The target is a DUF4188 domain-containing protein from Balneolaceae, possibly a single domain of a longer chain. Its binding site combines a helical stretch with neighboring strands, and the binder is a 125-residue nanobody.

Target sequence: MNKPIYTATFIIKPKDYNDEFHALDNEIDKIALKSPGYLYKEKWFSKDGKTENIVYYWDSLEAINEFAKNPVHKIAKSRFREWYHGYKVLISEVLQTSSQGELE

Starting nanobody: QVQLQESGGGLVQPGGSLRLSCAASGLTSRYNARGWFRQAPGKEREFVAMILRNRDFTDYADSVKGRFTISRDNGKNTVYLQMDSLKPEDTAVYYCAADPNWLFFFLDLDDEISWGQGTQVTVSS

The two are predicted to dock like this:
């Protein structure tokens, strides 16, 4: 039985994060964990640490859409320039997965 | 850049219908979501409806579900908002929008979103 998998990927070049950023980021993570259709999250860093790649896995476009509509994201609106040099958002459908060996 | 022009607003009685249009020109291929927002006097701009350009996916604000229908004609670079069963609460300036990534509508990243000039809809007896 095929389970659909979608990703919402955030590629970010951070500035200096402060305590307010970390509190908001933690709140966003808690909201994602409770969201219907949330599967899991991966966070990756470039070798020099200057780029973050955060991949949220979801079981539907509806789930991504509902998470994005959460008002917590609006709190960060005017603060984007304080926390990020830039970002990129990718929405993808996973067509196939396979794995072998130890990745966990 | 993309240019957006709304049309179709006007005065209508409660229970009536209007159809808004939003024509896009310029660099339209970079915008993968189109939508409608509205702003009533003294209120913040609020989301009304959105549609993806290349997928059958739409979303609506709860207050308009079942009454409003968003649609698109990709050949004309135009989106439409069919508004039925209109109520006085629907009175607002309606803005169309184009989003390179549909999530920017909801993440409040306004710098990335292109906006039209707005069209007035007034529902009054």
């Amino acid at each position: 039985m095929n389970k659909p998998i979608y990703t919402a990927t955030f590629i970010i070049k951070p500035k200096d994060y402060n305590d307010e950023f970390h509190a908001l980021d933690n709140e966003i993570d808690k909201i994602a964990l409770k969201s219907p259709g949330y599967l899991y999250k991966e966070k990756w860093f470039s070798k020099d640490g200057k780029t973050e790649n955060i991949v949220y896995y979801w079981d539907s476009l509806e789930a991504i859409n509902e998470f994005a509509k959460n008002p917590v994201h609006k709190i960060a609106k005017s603060r984007f320039r304080e926390w990020y040099h830039g970002y990129k958002v990718l929405i993808s459908e996973v067509l196939q997965t396979s794995s072998q060996g130890e990745l966990e | 850049q993309v240019q957006l022009q709304e049309s179709g607003g006007g005065l209508v009685q409660p229970g009536g219908s209007l159809r808004l249009s939003c024509a896009a020109s310029g660099l339209t291929s970079r915008y993968n979501a189109r939508g409608w927002f509205r702003q009533a006097p003294g209120k913040e701009r609020e989301f009304v409806a959105m549609i993806l350009r290349n997928r059958d996916f739409t979303d609506y604000a709860d207050s308009v579900k079942g009454r409003f229908t968003i649609s698109r004609d990709n050949g004309k670079n135009t989106v439409y908002l069919q508004m039925d069963s209109l109520k006085p609460e629907d009175t607002a300036v309606y803005y169309c929008a184009a989003d390179p990534n549909w999530l920017f509508f909801f993440l409040d990243l306004d710098d990335e979103i292109s906006w039209g000039q707005g069209t007035q809809v007034t529902v009054s007896s």

Numbering runs sequentially along each chain, not by an antibody scheme. All structures and effects on binding are computed, not measured.

At the start, the binder's CDR2 loop places R55, F57 and D59 against target helix residues L61, E62, N65 and K69, with R55 also reaching strand residue E93. Its CDR3 loop, from N101 to D111, covers more of the helical surface and target strand residues Y87, V89 and I91. Every edit is made in the binder, on the running best.

Trial 1. How do R55H, F106Q and L109W together affect this binder?

Prediction: It probably matches the starting design, which remains the running best. H55 keeps target L61 but loses the salt bridge to E93. Q106 trades packing on target A68 for a hydrogen bond to N65, and W109 leaves target Y87 for H73, K74 and K77. Gains and losses may cancel, but the edits cannot be judged separately.

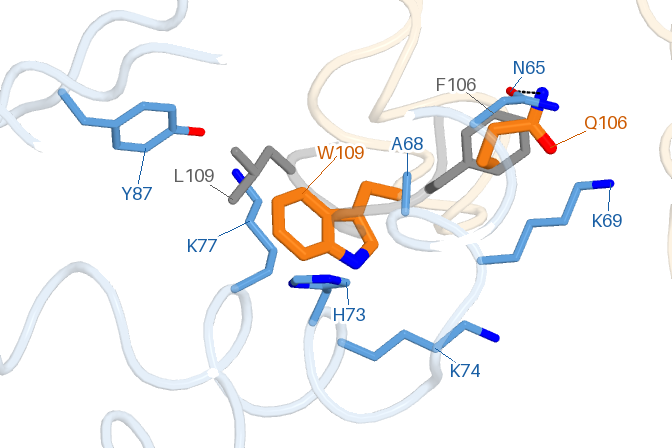
F106Q and L109W near target N65, A68, K69, H73, K74, K77 and Y87, with old side chains gray, new ones orange and target residues blue. These views use one predicted model apiece and draw its polar contacts as dashes; only those that persist from model to model count as bonds in the text.

Trial 2. Is the W102P variant a stronger binder?

Prediction: No, it is far weaker, and the edit is dropped. In CDR3, W102 lies on target L61, I64 and I91 and hydrogen-bonds to N65. With proline, no reliable bound arrangement emerges. Proline removes the broad ring and constrains the backbone, and either change could unseat the loop.

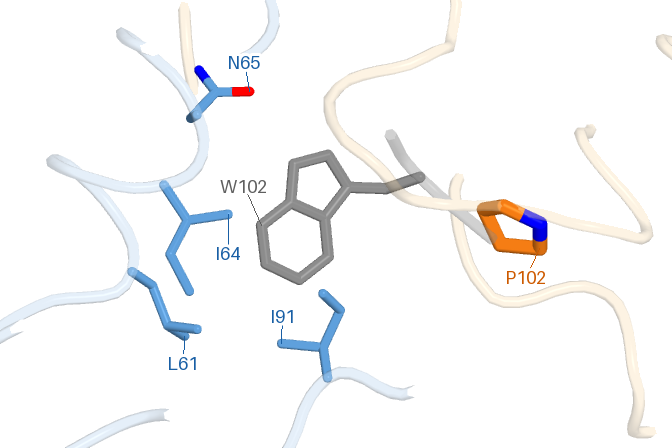
W102P with target L61, I64, N65 and I91.

Trial 3. What consequence does D108G have for binding?

Prediction: Binding becomes stronger, making this the running best. The aspartate rests against target K77, which glycine only grazes. Elsewhere, binder W102 gains packing on target N65, and binder E112 a hydrogen bond to target Y87. Glycine's flexibility may let CDR3 settle more comfortably.

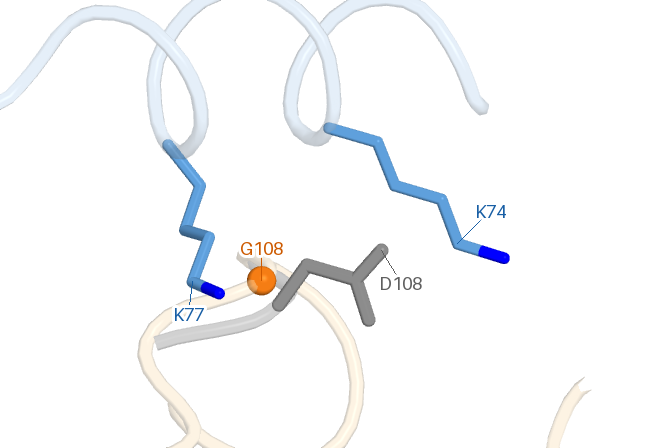
D108G with target K74 and K77.

Trial 4. Is binding lower or higher after F106L?

Prediction: Lower, so F106 stays. Leucine still covers target A68 and K69 and adds N65, although binder E112 loses its bond to target Y87. The local contacts do not explain the decline; perhaps a flat ring suits this helix surface better than a branched chain.

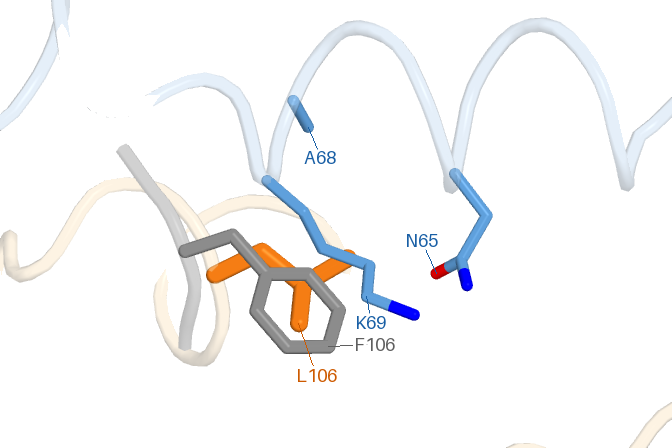
F106L with target N65, A68 and K69.

Trial 5. Does the F104V variant bind more tightly or more loosely than the running best?

Prediction: More loosely, and it is set aside. F104 lies on target strand residues Y87 and V89, whereas valine merely brushes A68. Binder N101 also loses its packing and backbone hydrogen bond at target V89, and binder E112 its bond to Y87. Valine seems too short to hold the loop against the strand.

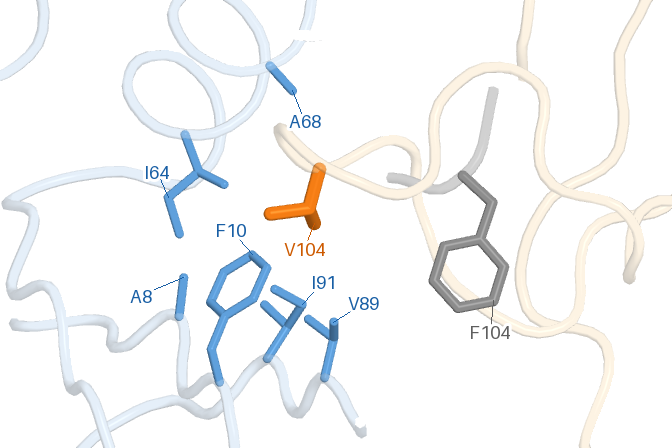
F104V, with the old binder laid onto the new pose, near target A8, F10, I64, A68, V89 and I91.

Trial 6. Does binding rise after L109M?

Prediction: No, it stays about level, and L109 is retained. Leucine and methionine both pack against target Y87. In this loop, one medium-sized hydrophobic side chain appears to do the same job as the other.

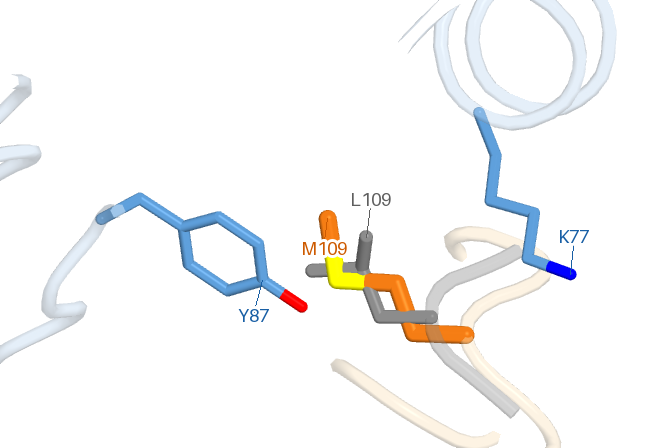
L109M with target K77 and Y87.

Trial 7. How does the combination of D99S, F106W and D111N compare with the running best?

Prediction: It probably outperforms it, and all three edits carry forward. Position 99 has no steady contact with the target either way. W106 keeps target A68 and K69, and its ring NH allows a new hydrogen bond to N65. N111 gives up the salt bridge to target R81 and only skims R81 and Y87. Nearby, binder L103 gains target A68, while W102 comes off L61 and I64. The tryptophan is a plausible contributor, but two negative charges vanish as well, so no single edit earns the credit.

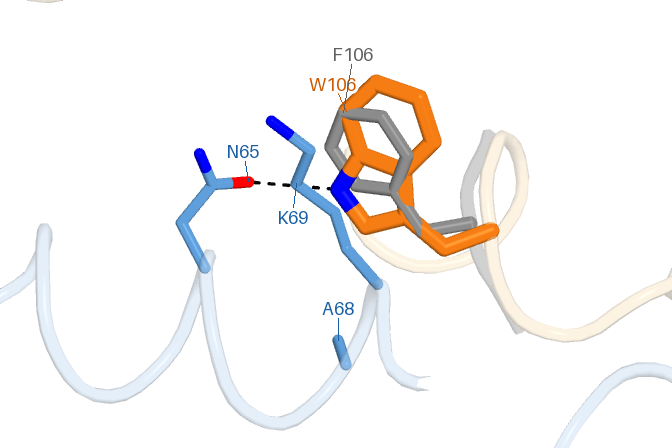
F106W with target N65, A68 and K69.

Trial 8. Is the L107W variant a stronger binder?

Prediction: Yes, stronger, and it becomes the running best. By now L107 packs only on target H73. Tryptophan keeps that contact, reaches F10, A68, K77 and V89, and hydrogen-bonds to the backbone of A68. It apparently fills a space between helix and strands that leucine cannot span, outweighing the contacts that binder F104 loses with target V89, and L109 and E112 with Y87.

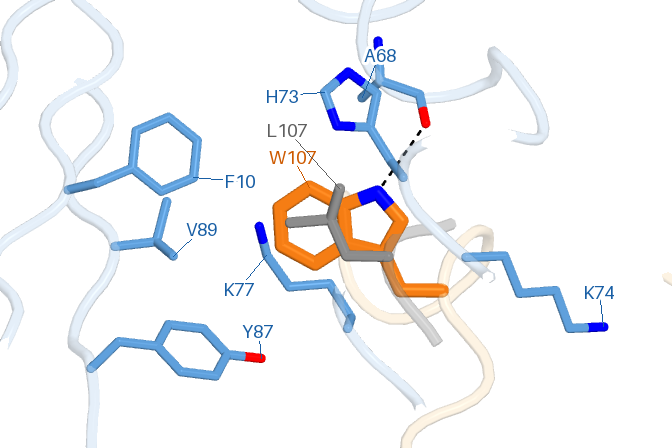
L107W with target F10, A68, H73, K74, K77, Y87 and V89.

Trial 9. What do R55Y, F104L and W107G together do to binding?

Prediction: Binding becomes weaker, and none is kept. Y55 stays on target L61 and replaces the E93 salt bridge with a hydrogen bond. F104, already only grazing target Y87, becomes a leucine with no steady contact. G107 gives up the tryptophan's whole network and just skims target K77. That emptied space is the likeliest cause, though this trial does not isolate it.

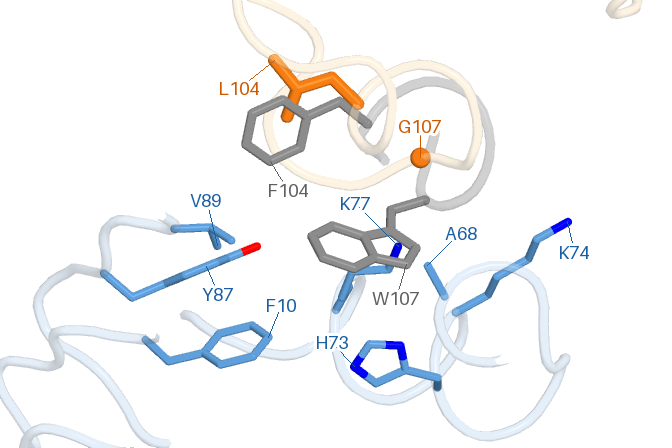
W107G and F104L with target F10, A68, H73, K74, K77, Y87 and V89.

Trial 10. Is binding lower or higher after W102T?

Prediction: Much lower, so W102 stays. Tryptophan hydrogen-bonds to target N65 and packs on I91, while threonine hardly reaches I91. The binder shifts on the target, with W106 losing its packing on target N65 and L109 on K77. Together with the proline result, this suggests that a large side chain here positions the whole loop.

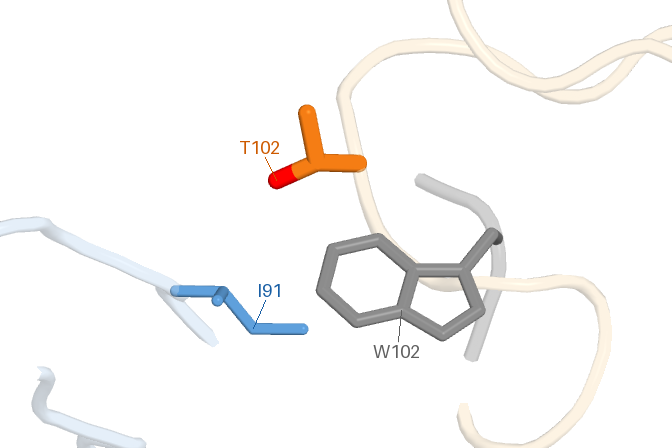
W102T, with the old binder laid onto the new pose, near target I91.

Trial 11. Does the L103E variant hold the target more tightly or more loosely?

Prediction: More loosely, and the running best stands. L103 sits among target I64, A68 and I91, and glutamate keeps only A68. A carboxylate is costly to strip of water, and this nonpolar patch probably offers nothing in return.

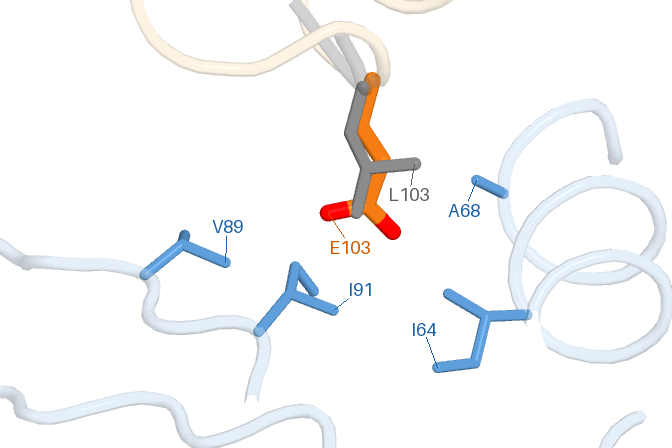
L103E with target I64, A68, V89 and I91.

Trial 12. Does binding rise after L103F?

Prediction: No, it falls, and leucine is retained. Phenylalanine keeps the leucine's partners and extends to target A8, F10 and V89, but binder W107 loses its packing on A68 and V89. The two rings may compete for the same space, so a residue can touch more of the target at its neighbor's expense.

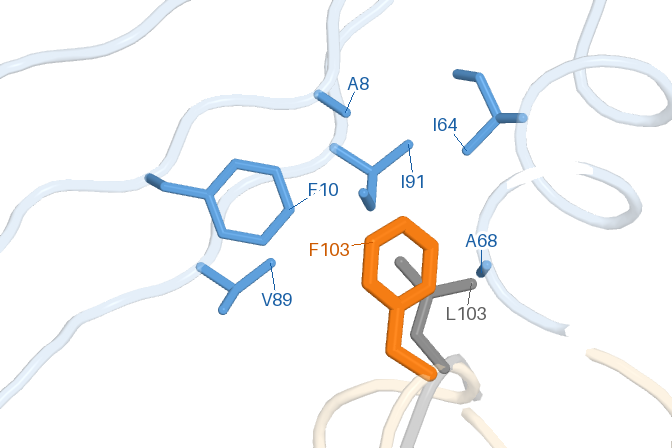
L103F with target A8, F10, I64, A68, V89 and I91.

Trial 13. How does W106T affect this binder?

Prediction: It probably underperforms the running best, so W106 stays. Threonine preserves the hydrogen bond to target N65 and the packing on A68 and K69, but no longer packs on N65. Binder L103 also loses target A68, and W107 loses H73, although W102 regains L61 and I64. The hydrogen bond alone seems insufficient; the broad ring may also brace its neighbors.

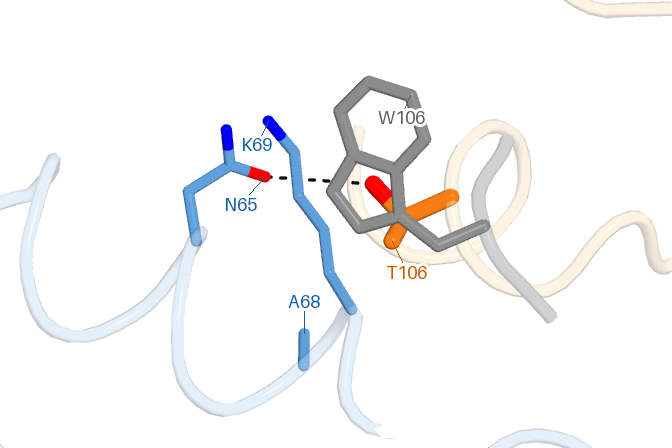
W106T with target N65, A68 and K69.

Trial 14. Is the L103A variant a stronger binder?

Prediction: No, it is weaker, and it is dropped. Alanine loses target I64 and I91 and scarcely meets A68, probably leaving a gap. With charged, larger and smaller replacements all faring worse, this position appears to need both leucine's hydrophobicity and its size.

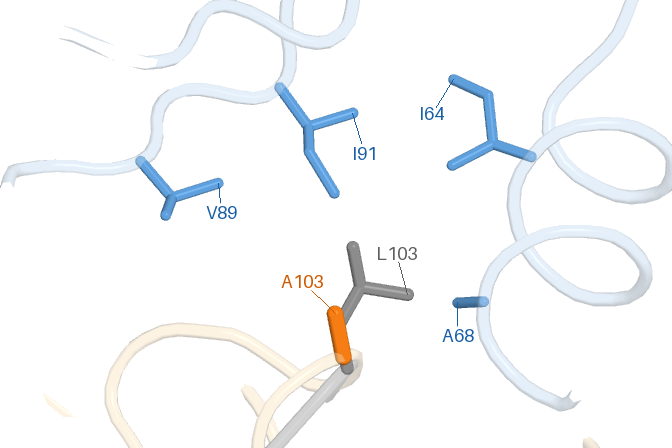
L103A with target I64, A68, V89 and I91.

Trial 15. What consequence does W102F have for binding?

Prediction: Little or none, and W102 remains. Phenylalanine cannot make the hydrogen bond to target N65, but packs on L61, I64, N65 and I91. Around it, binder F104, L109 and E112 gain contacts while L103 and W107 lose some. Set beside proline and threonine, this suggests that aromatic bulk matters more here than the hydrogen bond.

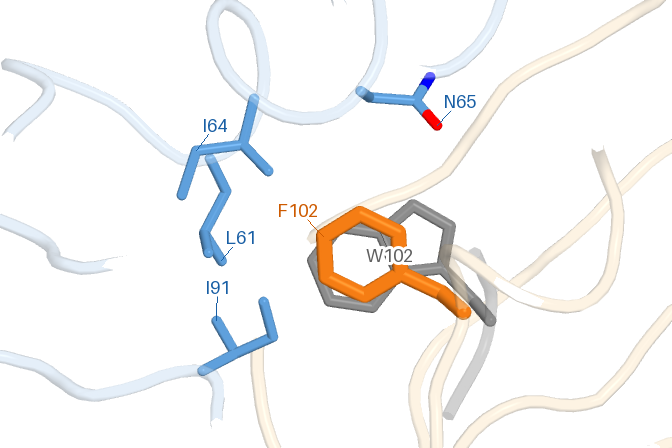
W102F with target L61, I64, N65 and I91.

Trial 16. Is binding lower or higher after R55S?

Prediction: Neither; it is essentially the same, and R55 stays. Serine loses the salt bridge to target E93 and only brushes L61, while binder L103 comes off target I91. The charge pair may be worth little because water competes for both partners.

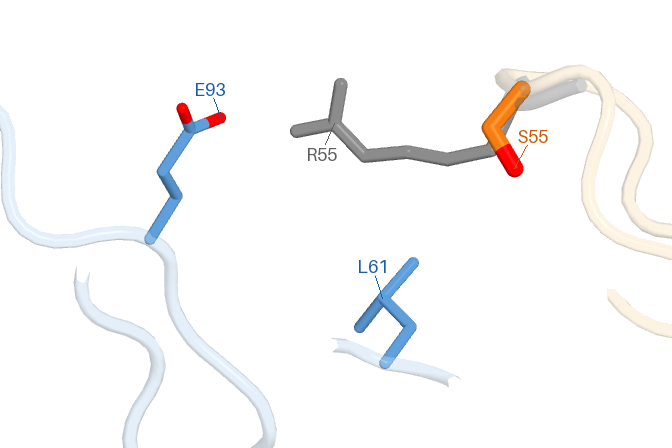
R55S with target L61 and E93.

Trial 17. Does the L109S variant bind more tightly or more loosely than the running best?

Prediction: Neither; it binds about as well, and is not adopted. L109 now packs only on target K77, and serine makes no lasting contact. The leucine seems to contribute little in this version of the loop.

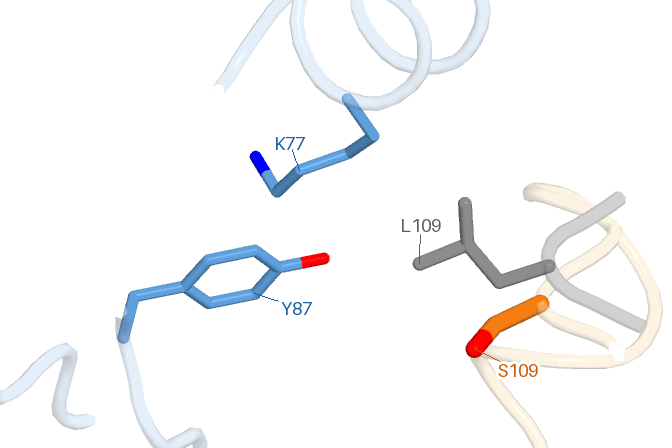
L109S with target K77 and Y87.

Trial 18. Does binding rise after L109M in the current running best?

Prediction: Yes, it rises, and the edit is kept. Where leucine meets only target K77, methionine also reaches F80 and Y87. Binder F104 regains target V89, N111 packs on F80, and W107 forms a backbone-to-backbone hydrogen bond with target S78. The same edit is neutral in trial 6, so the intervening changes have probably placed position 109 where a longer, flexible chain is useful.

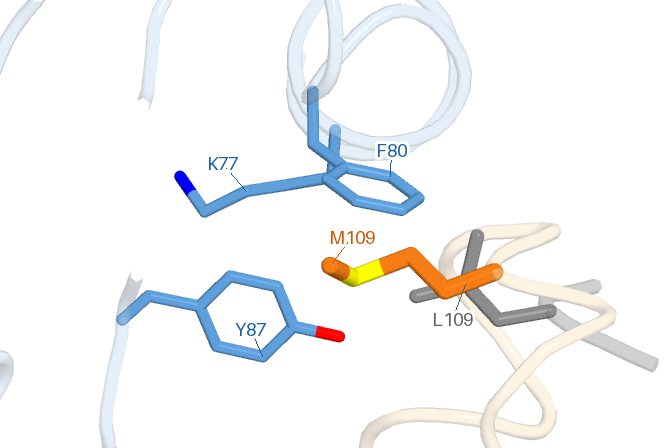
L109M with target K77, F80 and Y87.

This design is the overall best, carrying D99S, F106W, L107W, D108G, L109M and D111N. It is predicted to bind far better than the start, with a confidently modelled interface.

Final nanobody: QVQLQESGGGLVQPGGSLRLSCAASGLTSRYNARGWFRQAPGKEREFVAMILRNRDFTDYADSVKGRFTISRDNGKNTVYLQMDSLKPEDTAVYYCAASPNWLFFWWGMDNEISWGQGTQVTVSS

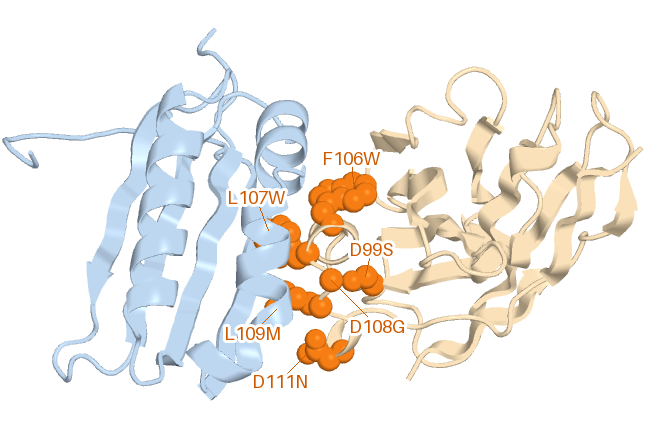
The whole final complex, with the target pale blue, the binder pale orange and side chains that differ from the start as orange spheres.

What does this target want from a binder? The predictions favor a CDR3 that lays fitted hydrophobic side chains across its helices and strands. Binder position 102 needs an aromatic ring, tryptophan or phenylalanine, by target N65 and I91. Position 103 prefers leucine among target I64, A68 and I91, and 104 does better with phenylalanine than valine on Y87 and V89. Tryptophan is favored at 106, along target N65, A68 and K69, and at 107, bridging F10 and V89 to A68, H73 and K77. Glycine suits 108, and in that reshaped loop methionine at 109 reaches target K77, F80 and Y87.

The salt bridges to target E93 and R81 appear dispensable, the latter judged only alongside other edits. Binder F57 and D59 keep their helix contacts but are untested. The predictions argue most strongly against proline or threonine at 102, and also against shrinking 106, emptying 107, or making 103 charged, tiny or bulky enough to crowd W107.